The target is a YlbF family regulator from Eubacteriales.

Target sequence: MGTEEKDKGTFSELTEILDKTKDLTVLLKETESYRNYCQSLEKLKARPELYKELNGFRRKNLELQVQDDAADYDDKTEELQKQYKNILMESVVMDFLSSEQAVCRMLREVYDVLYGAIDLDISYMEEE

Starting nanobody, numbered sequentially along the chain: EVQLVESGGGLVQAGGSLRLSCVASGIPRKSFFMAWYRQPPGNERDWVATILGDDPYYADSVKGRFTVSRDNAKNTLYLQMNSLEPEDTATYYCWDFTNLIWGQGTLVTVSS

Here is the predicted structure of the unmutated complex.
Amino acid sequence: MGTEEKDKGTFSELTEILDKTKDLTVLLKETESYRNYCQSLEKLKARPELYKELNGFRRKNLELQVQDDAADYDDKTEELQKQYKNILMESVVMDFLSSEQAVCRMLREVYDVLYGAIDLDISYMEEE
Amino acid sequence: EVQLVESGGGLVQAGGSLRLSCVASGIPRKSFFMAWYRQPPGNERDWVATILGDDPYYADSVKGRFTVSRDNAKNTLYLQMNSLEPEDTATYYCWDFTNLIWGQGTLVTVSS
Repeated sequence: MGTEEKDKGTFSELTEILDKTKDLTVLLKETESYRNYCQSLEKLKARPELYKELNGFRRKNLELQVQDDAADYDDKTEELQKQYKNILMESVVMDFLSSEQAVCRMLREVYDVLYGAIDLDISYMEEE
Repeated sequence: EVQLVESGGGLVQAGGSLRLSCVASGIPRKSFFMAWYRQPPGNERDWVATILGDDPYYADSVKGRFTVSRDNAKNTLYLQMNSLEPEDTATYYCWDFTNLIWGQGTLVTVSS
């Protein structure tokens, strides 16, 4: 079986980058946070009414974050959490939300390292 | 930096009492929805108590024995544990639903 074909420059550079990226994704998927995320998501989907209610909460919570820089953000967040307290107190919901946050933080840290290492000139985006 | 730090764990005789503290620092949002969880050795994490605003809630296994409270001026959540039983042996964790962070845990060992 033929296994490879050589392509100068573009093939070897991109292929090596993609191979390293694949290794990185393996490490990310082996974290406890990612395993907990996947496991808790499976449990949530097995309870479709709970999953639907939690997604309702998550949409409303996101709307608060993007619509309103107002001084009453804390009060509105508290009221929303009181409205959904029964589902938010379930252990599978806590496991999902905490593991999702951990995964998102991990991905942010990876992106920050990448951006810090690659110095793109963005001076044209600054106002004068 | 945002973090929760638990303290107050230790070894105690059955029937005894302990008070756990969870101090929040660097939090970007007011922590009005907080909870205590515990993980017994070799077992899954179990919910213990929640405080939401001023309203406390308890797992059936700790009702009447444990009291959750907080001091907003000190950004500190408390768990008063009375009439401790060997089954209460666990690492106790503080959880902040508003800021989505866990503490590192404090070990409670109840000897018979």

Nothing here is measured: all structures and binding effects are computed predictions.

Round 1 makes three swaps in the binder: F33->Y in CDR1, and L52->Q and Y57->D in CDR2. F33 rests against target Q81, L88 and M89, L52 against K82 and K85, and Y57 against K85 and M89. The combination is predicted to be severely damaging. No reliable pose emerges. Making this nonpolar patch more polar is a plausible cause, though no single swap can be blamed.

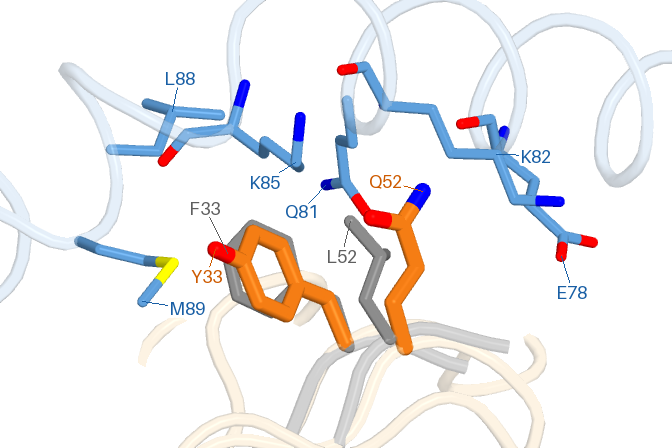
F33->Y and L52->Q on the earlier pose near target K82, K85, L88 and M89, with old side chains gray, new ones orange and target residues blue. These views use one predicted model apiece and draw its polar contacts as dashes; the discussion ignores those that don't recur across predictions.

Round 2 returns to the starting nanobody for R29->I in CDR1. The arginine lies against target Y73 and hydrogen-bonds to it. The variant is predicted to bind worse. Isoleucine only grazes target Y73 and D74, probably because it lacks arginine's reach and hydrogen-bond donors.

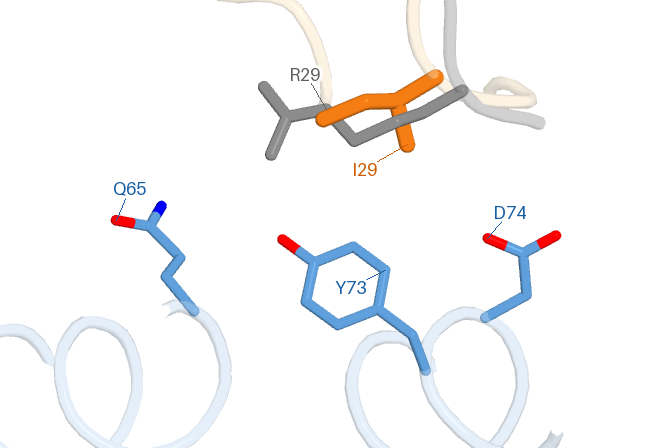
R29->I beside target Y73 and D74.

Round 3 tries F97->Y in CDR3, where the phenylalanine contacts target L88. The swap is predicted to be advantageous, and this variant becomes the working design. Tyrosine keeps L88 and adds target M89 and M94, while binder F32 picks up target D74. No hydrogen bond appears for the hydroxyl, so the gain may come from better seating of the ring.

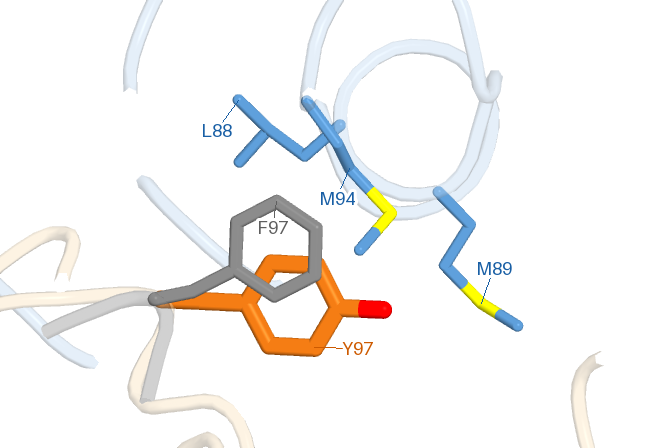
F97->Y with target L88, M89 and M94.

Round 4 makes Y97->D, replacing the ring that covers target L88, M89 and M94. This is predicted to be damaging. Aspartate hydrogen-bonds to target Q81 but leaves the hydrophobic patch, and binder F33 loses its own contact with Q81. The polar bond apparently does not repay the lost packing.

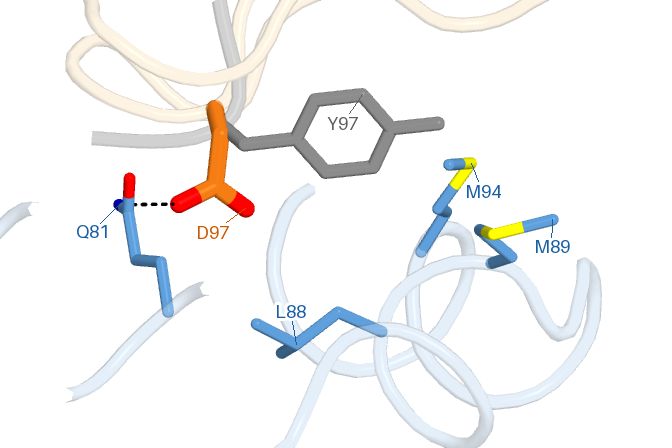
Y97->D among target Q81, L88, M89 and M94.

Round 5 tests T98->N in CDR3, at a threonine hydrogen-bonded to target Q81. The swap is predicted to be tolerated, with little change, and the working design keeps threonine. Asparagine preserves the bond. As the pose shifts, binder K30 forms a salt bridge with target E78, while binder R29 loses its bond to target Y73, so gains and losses may cancel.

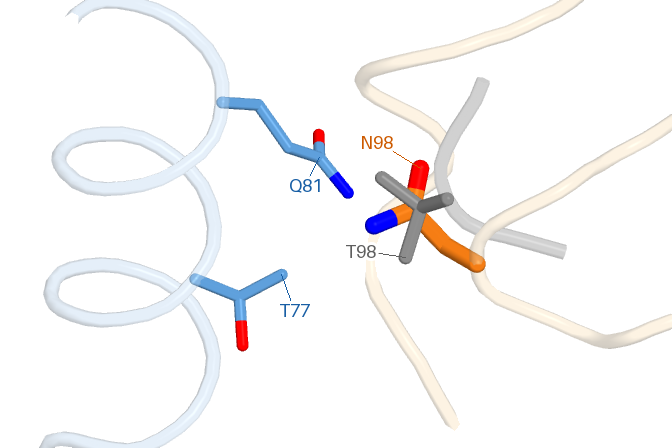
T98->N next to target T77 and Q81.

Round 6 introduces L52->K, where the leucine now lies along target Q81, K82 and K85. The variant is predicted to bind far worse. It has no dependable placement on the target. A positive charge beside the target's lysines is probably repelled, whereas leucine can rest on their hydrocarbon stems.

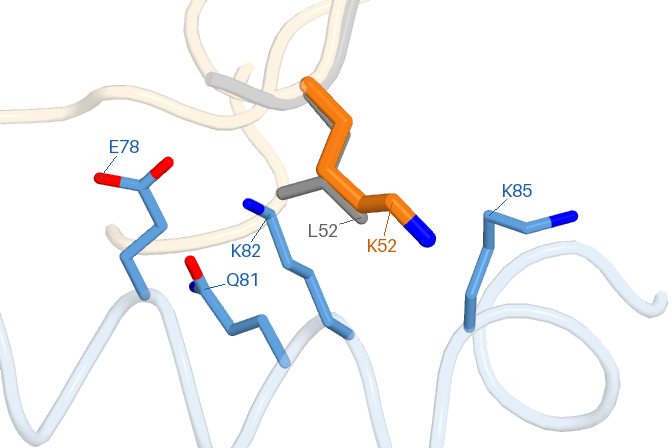
L52->K overlaid on the earlier pose, near target Q81, K82 and K85.

Round 7 makes Y97->N, again at the ring touching target L88, M89 and M94. The swap is predicted to be strongly damaging. Asparagine merely brushes target Q81, L88 and M94. Together with the aspartate result, this suggests that a small polar side chain cannot replace the aromatic surface.

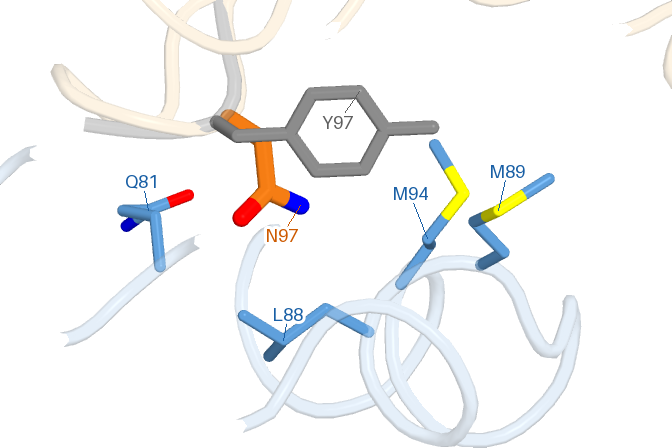
Y97->N with target Q81, L88, M89 and M94.

Round 8 tries L100->Y in CDR3. The leucine contacts target L97, and its backbone hydrogen-bonds to target Q101. Binding is predicted to be worse. Tyrosine bonds to target Q65 and leans on Q65 and Q101, but the pose moves and binder Y97 leaves target L88 and M89. Fitting the larger ring seems to cost packing elsewhere.

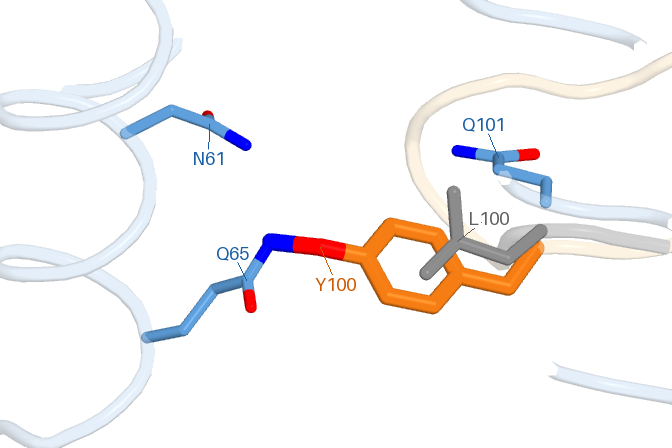
L100->Y near target N61, Q65 and Q101, with the old binder laid onto the new pose.

Round 9 makes F32->Y in CDR1, where the phenylalanine touches target D74. The variant is predicted to bind better, so Y32 joins Y97 in the working design. The ring now lies against target E78. A hydroxyl-bearing ring may suit this acidic surface, although no new hydrogen bond appears.

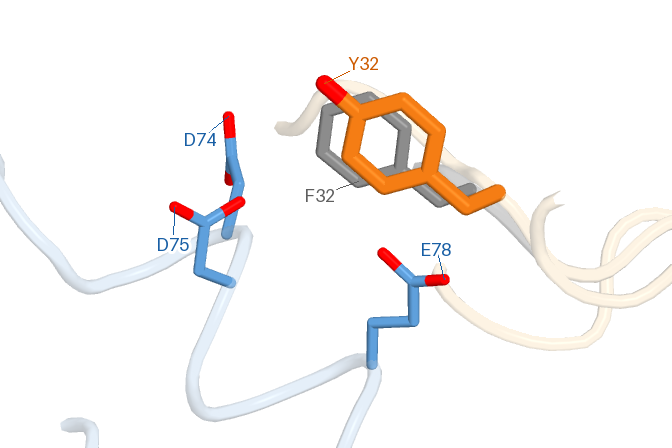
F32->Y beside target D74, D75 and E78.

Round 10 combines R29->I, F33->Y and, in CDR3, N99->K. R29 hydrogen-bonds to target Y73 and T77, F33 contacts target Q81, K85, L88 and M89, and the N99 backbone bonds to target Q101. Together they are predicted to be very damaging. In a shifted pose, I29 has no lasting contact, Y33 bonds to the backbone of target L88, and K99 forms a salt bridge with target D74. Binder W47, L52 and Y57 each lose a contact. R29->I, already unfavorable alone, may contribute, but its share is unknown.

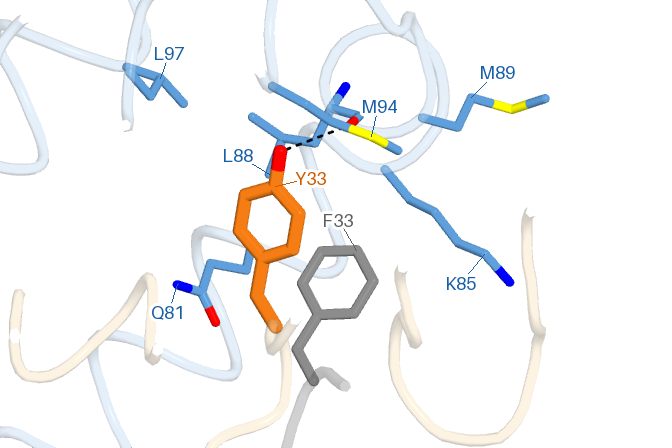
F33->Y among target Q81, K85, L88, M89 and M94.

Round 11 brings P28->I in CDR1, P56->T in CDR2 and T98->N. Neither proline touches the target consistently, while T98 bonds to target Q81. This variant is predicted to bind worse. The pose shifts, I28 and T56 make no steady contact, and N98 only skims target T77 and Q81. Removing the prolines might loosen the loops, but the swaps cannot be separated here.

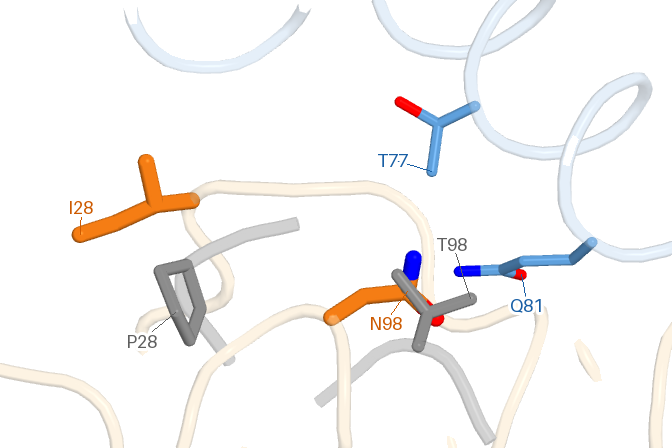
T98->N and P28->I, shown with target T77 and Q81.

Round 12 tests Y57->K, at a tyrosine resting on target K85. The swap is predicted to be highly damaging. Lysine contacts target M89 and bonds to its backbone, but the binder shifts, and its framework residues Y37 and W47 lose target M94 and M89, respectively. In this background, the ring may help hold the pose.

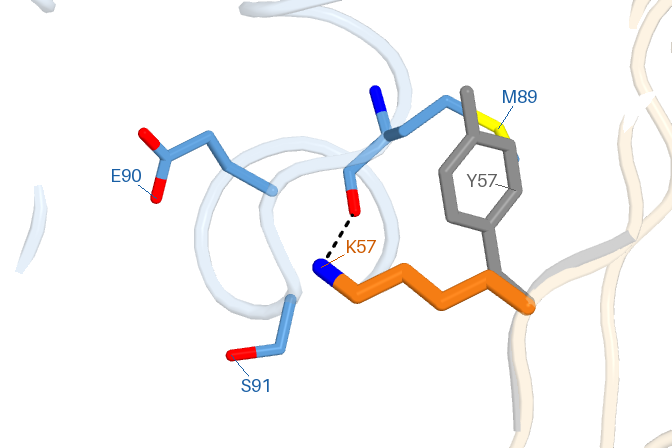
Y57->K near target M89, E90 and S91, with the old binder laid onto the new pose.

Round 13 makes Y57->N, replacing the same ring on target K85. Predicted binding is far worse. Asparagine also touches target M89 and bonds to its backbone in a shifted pose, while binder F33 loses target K85 and binder Y97 loses target L88. Since asparagine is neutral, charge alone probably does not explain the lysine result.

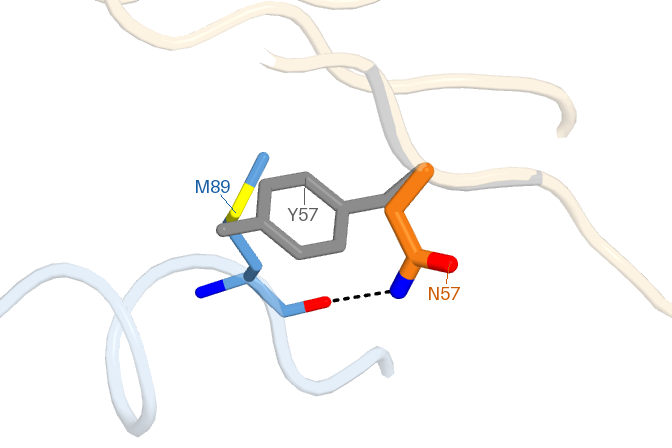
Y57->N beside target M89, with the old binder laid onto the new pose.

Round 14 tries F33->L, where the ring spans target Q81, K85, L88 and M89. This is predicted to be damaging. Leucine contacts target L88 and M94, and the pose moves, separating binder L52 from target K82 and binder Y57 from target K85. Hydrophobicity alone seems insufficient, and the broad, flat ring probably matters.

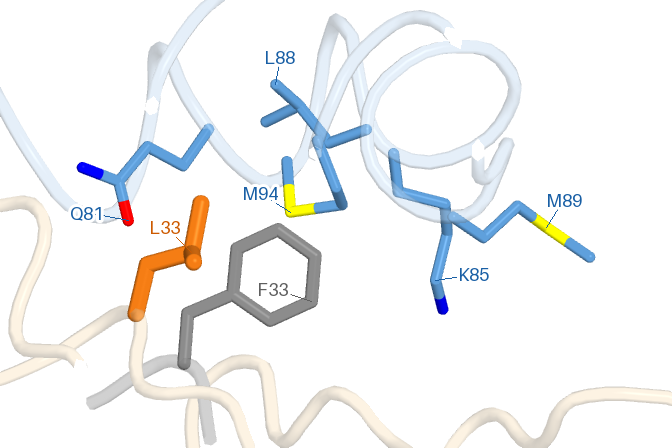
F33->L with target Q81, K85, L88, M89 and M94.

Round 15 combines L52->R and G53->L in CDR2 with L100->V. L52 lies along target Q81, K82 and K85, G53 grazes target E78, and L100 contacts target L97 and Q101. The variant is predicted to bind much worse. No trustworthy pose is found. Arginine may be repelled as lysine seemed to be at position 52, though crowding at 53 or shorter reach at 100 could also matter.

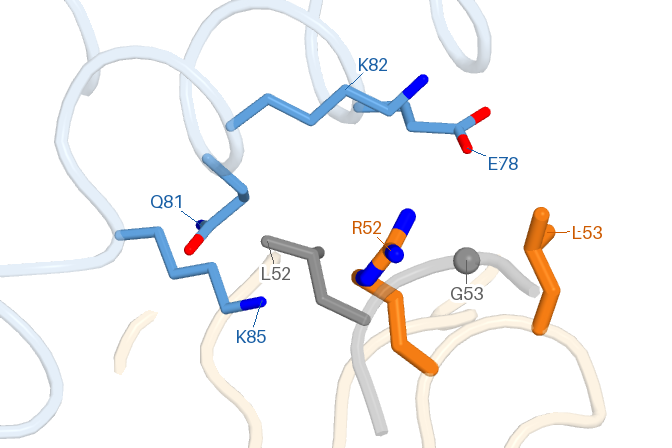
L52->R and G53->L near target E78, Q81, K82 and K85.

Round 16 combines Y57->K, T98->N and L100->E. Y57 rests on target K85, T98 bonds to target Q81, and L100 contacts target L97 and Q101, bonding to the latter through its backbone. The set is predicted to be advantageous, and all three swaps enter the working design. K57 bonds to the backbone of target M89, N98 bonds to target Q81, and E100 lies against target Q101. In the shifted pose, binder K30 gains target D74 and a salt bridge with E78, and binder Y32 gains target Q81, although some framework contacts are lost.

Alone, Y57->K was strongly unfavorable and T98->N made little difference in an earlier design, while L100->E has no separate test. The swaps appear to depend on one another, perhaps by supporting the new pose, and none earns the credit individually.

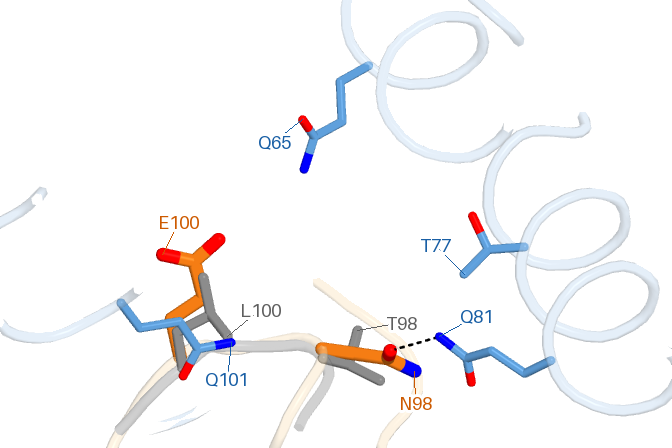
L100->E and T98->N near target Q65, T77, Q81 and Q101, with the old binder laid onto the new pose.

Round 17 tests P28->I alone, at a proline with no stable target contact. Predicted binding is essentially unchanged, and proline stays. Isoleucine does not engage the target either, which probably explains the indifference.

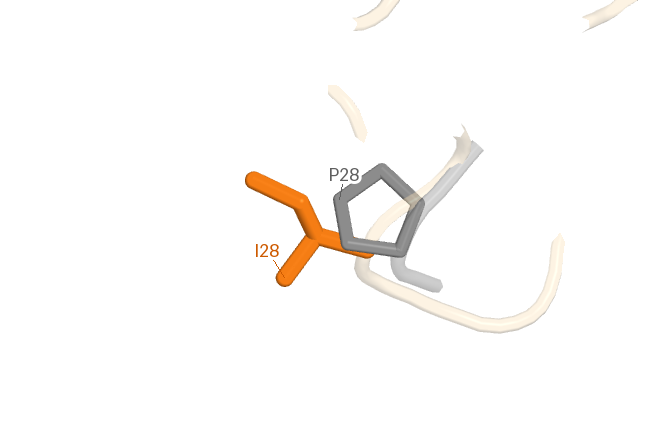
P28->I, with no target residue close enough to draw.

Round 18 tests P56->T, where the proline just brushes target M89. The swap is predicted to be tolerated, without a gain, and is not carried forward. Threonine touches M89 just as lightly, while binder D55 gains M89 and binder F33 loses target Q81. Each swap from round 11 now looks neutral alone, so that loss may reflect their combination or the different background.

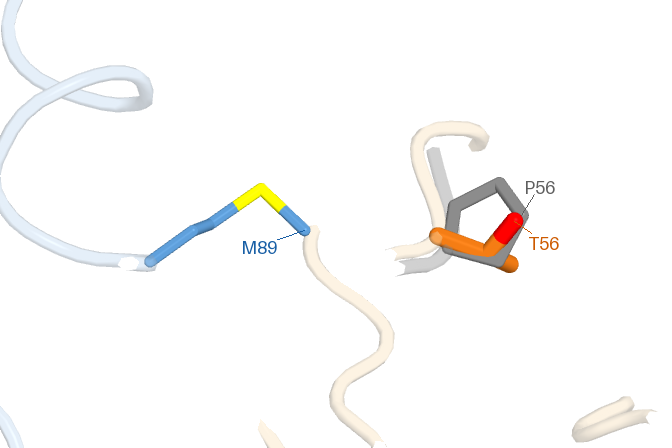
P56->T beside target M89.

Round 19 makes K30->P in CDR1 with Y97->E and N98->P. K30 touches target D74 and pairs with E78, Y97 now contacts target F57, Q81, L97 and Q101, and N98 bonds to target Q81. The combination is predicted to be severely damaging. It yields no reliable pose. Losing the salt bridge, the ring and the amide could each matter, as could proline's constraints on the loops.

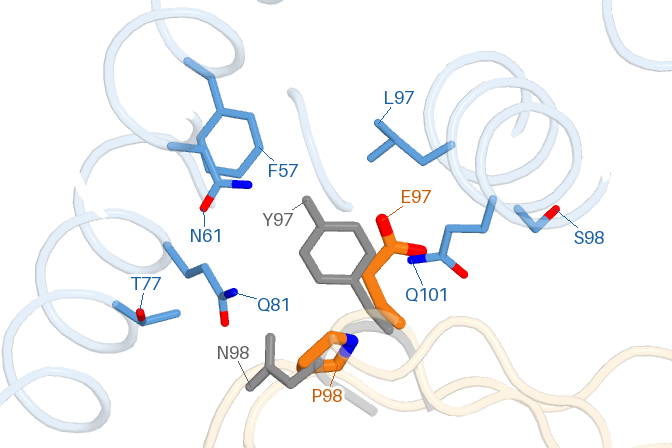
Y97->E and N98->P overlaid on the earlier pose, near target F57, Q81, L97 and Q101.

The best design overall is the working design from round 16, carrying F32->Y, Y57->K, F97->Y, T98->N and L100->E. It is predicted to bind far better than the starting nanobody, and its interface is modelled with confidence.

Final sequence: EVQLVESGGGLVQAGGSLRLSCVASGIPRKSYFMAWYRQPPGNERDWVATILGDDPKYADSVKGRFTVSRDNAKNTLYLQMNSLEPEDTATYYCWDYNNEIWGQGTLVTVSS

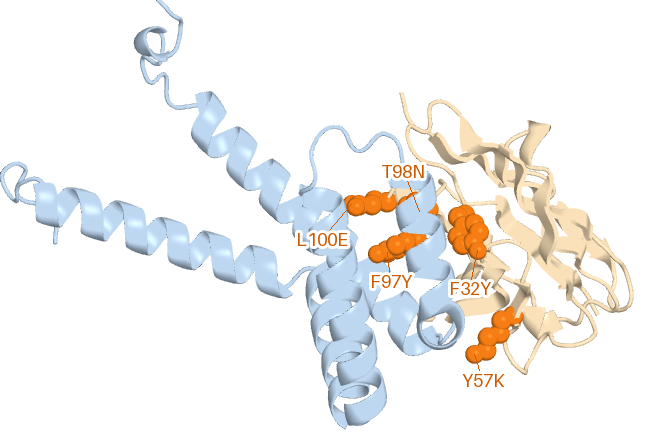
The whole final complex, with the target pale blue, the binder pale orange and side chains that differ from the start as orange spheres.

The predictions favor a binder that covers the target's helical surface around L88, M89, M94 and L97 with aromatic and nonpolar side chains. Among the residues tried, that means phenylalanine at binder position 33, leucine at 52 and tyrosine at 97. Binder W47, T50 and W95 also pack on this surface, though they are untested. Around that core, the predictions favor binder R29 against target Y73, K30 and Y32 by acidic target E78, and threonine or asparagine at 98 to hydrogen-bond with target Q81. Lysine at binder position 57 is favored only in the company of N98 and E100, and without them tyrosine does better.

The predictions argue against a positive charge at binder position 52 near target K82 and K85, small polar residues at 97, isoleucine at 29, leucine at 33 and tyrosine at 100. They also suggest judging a new hydrogen bond by the packing that is lost to make it.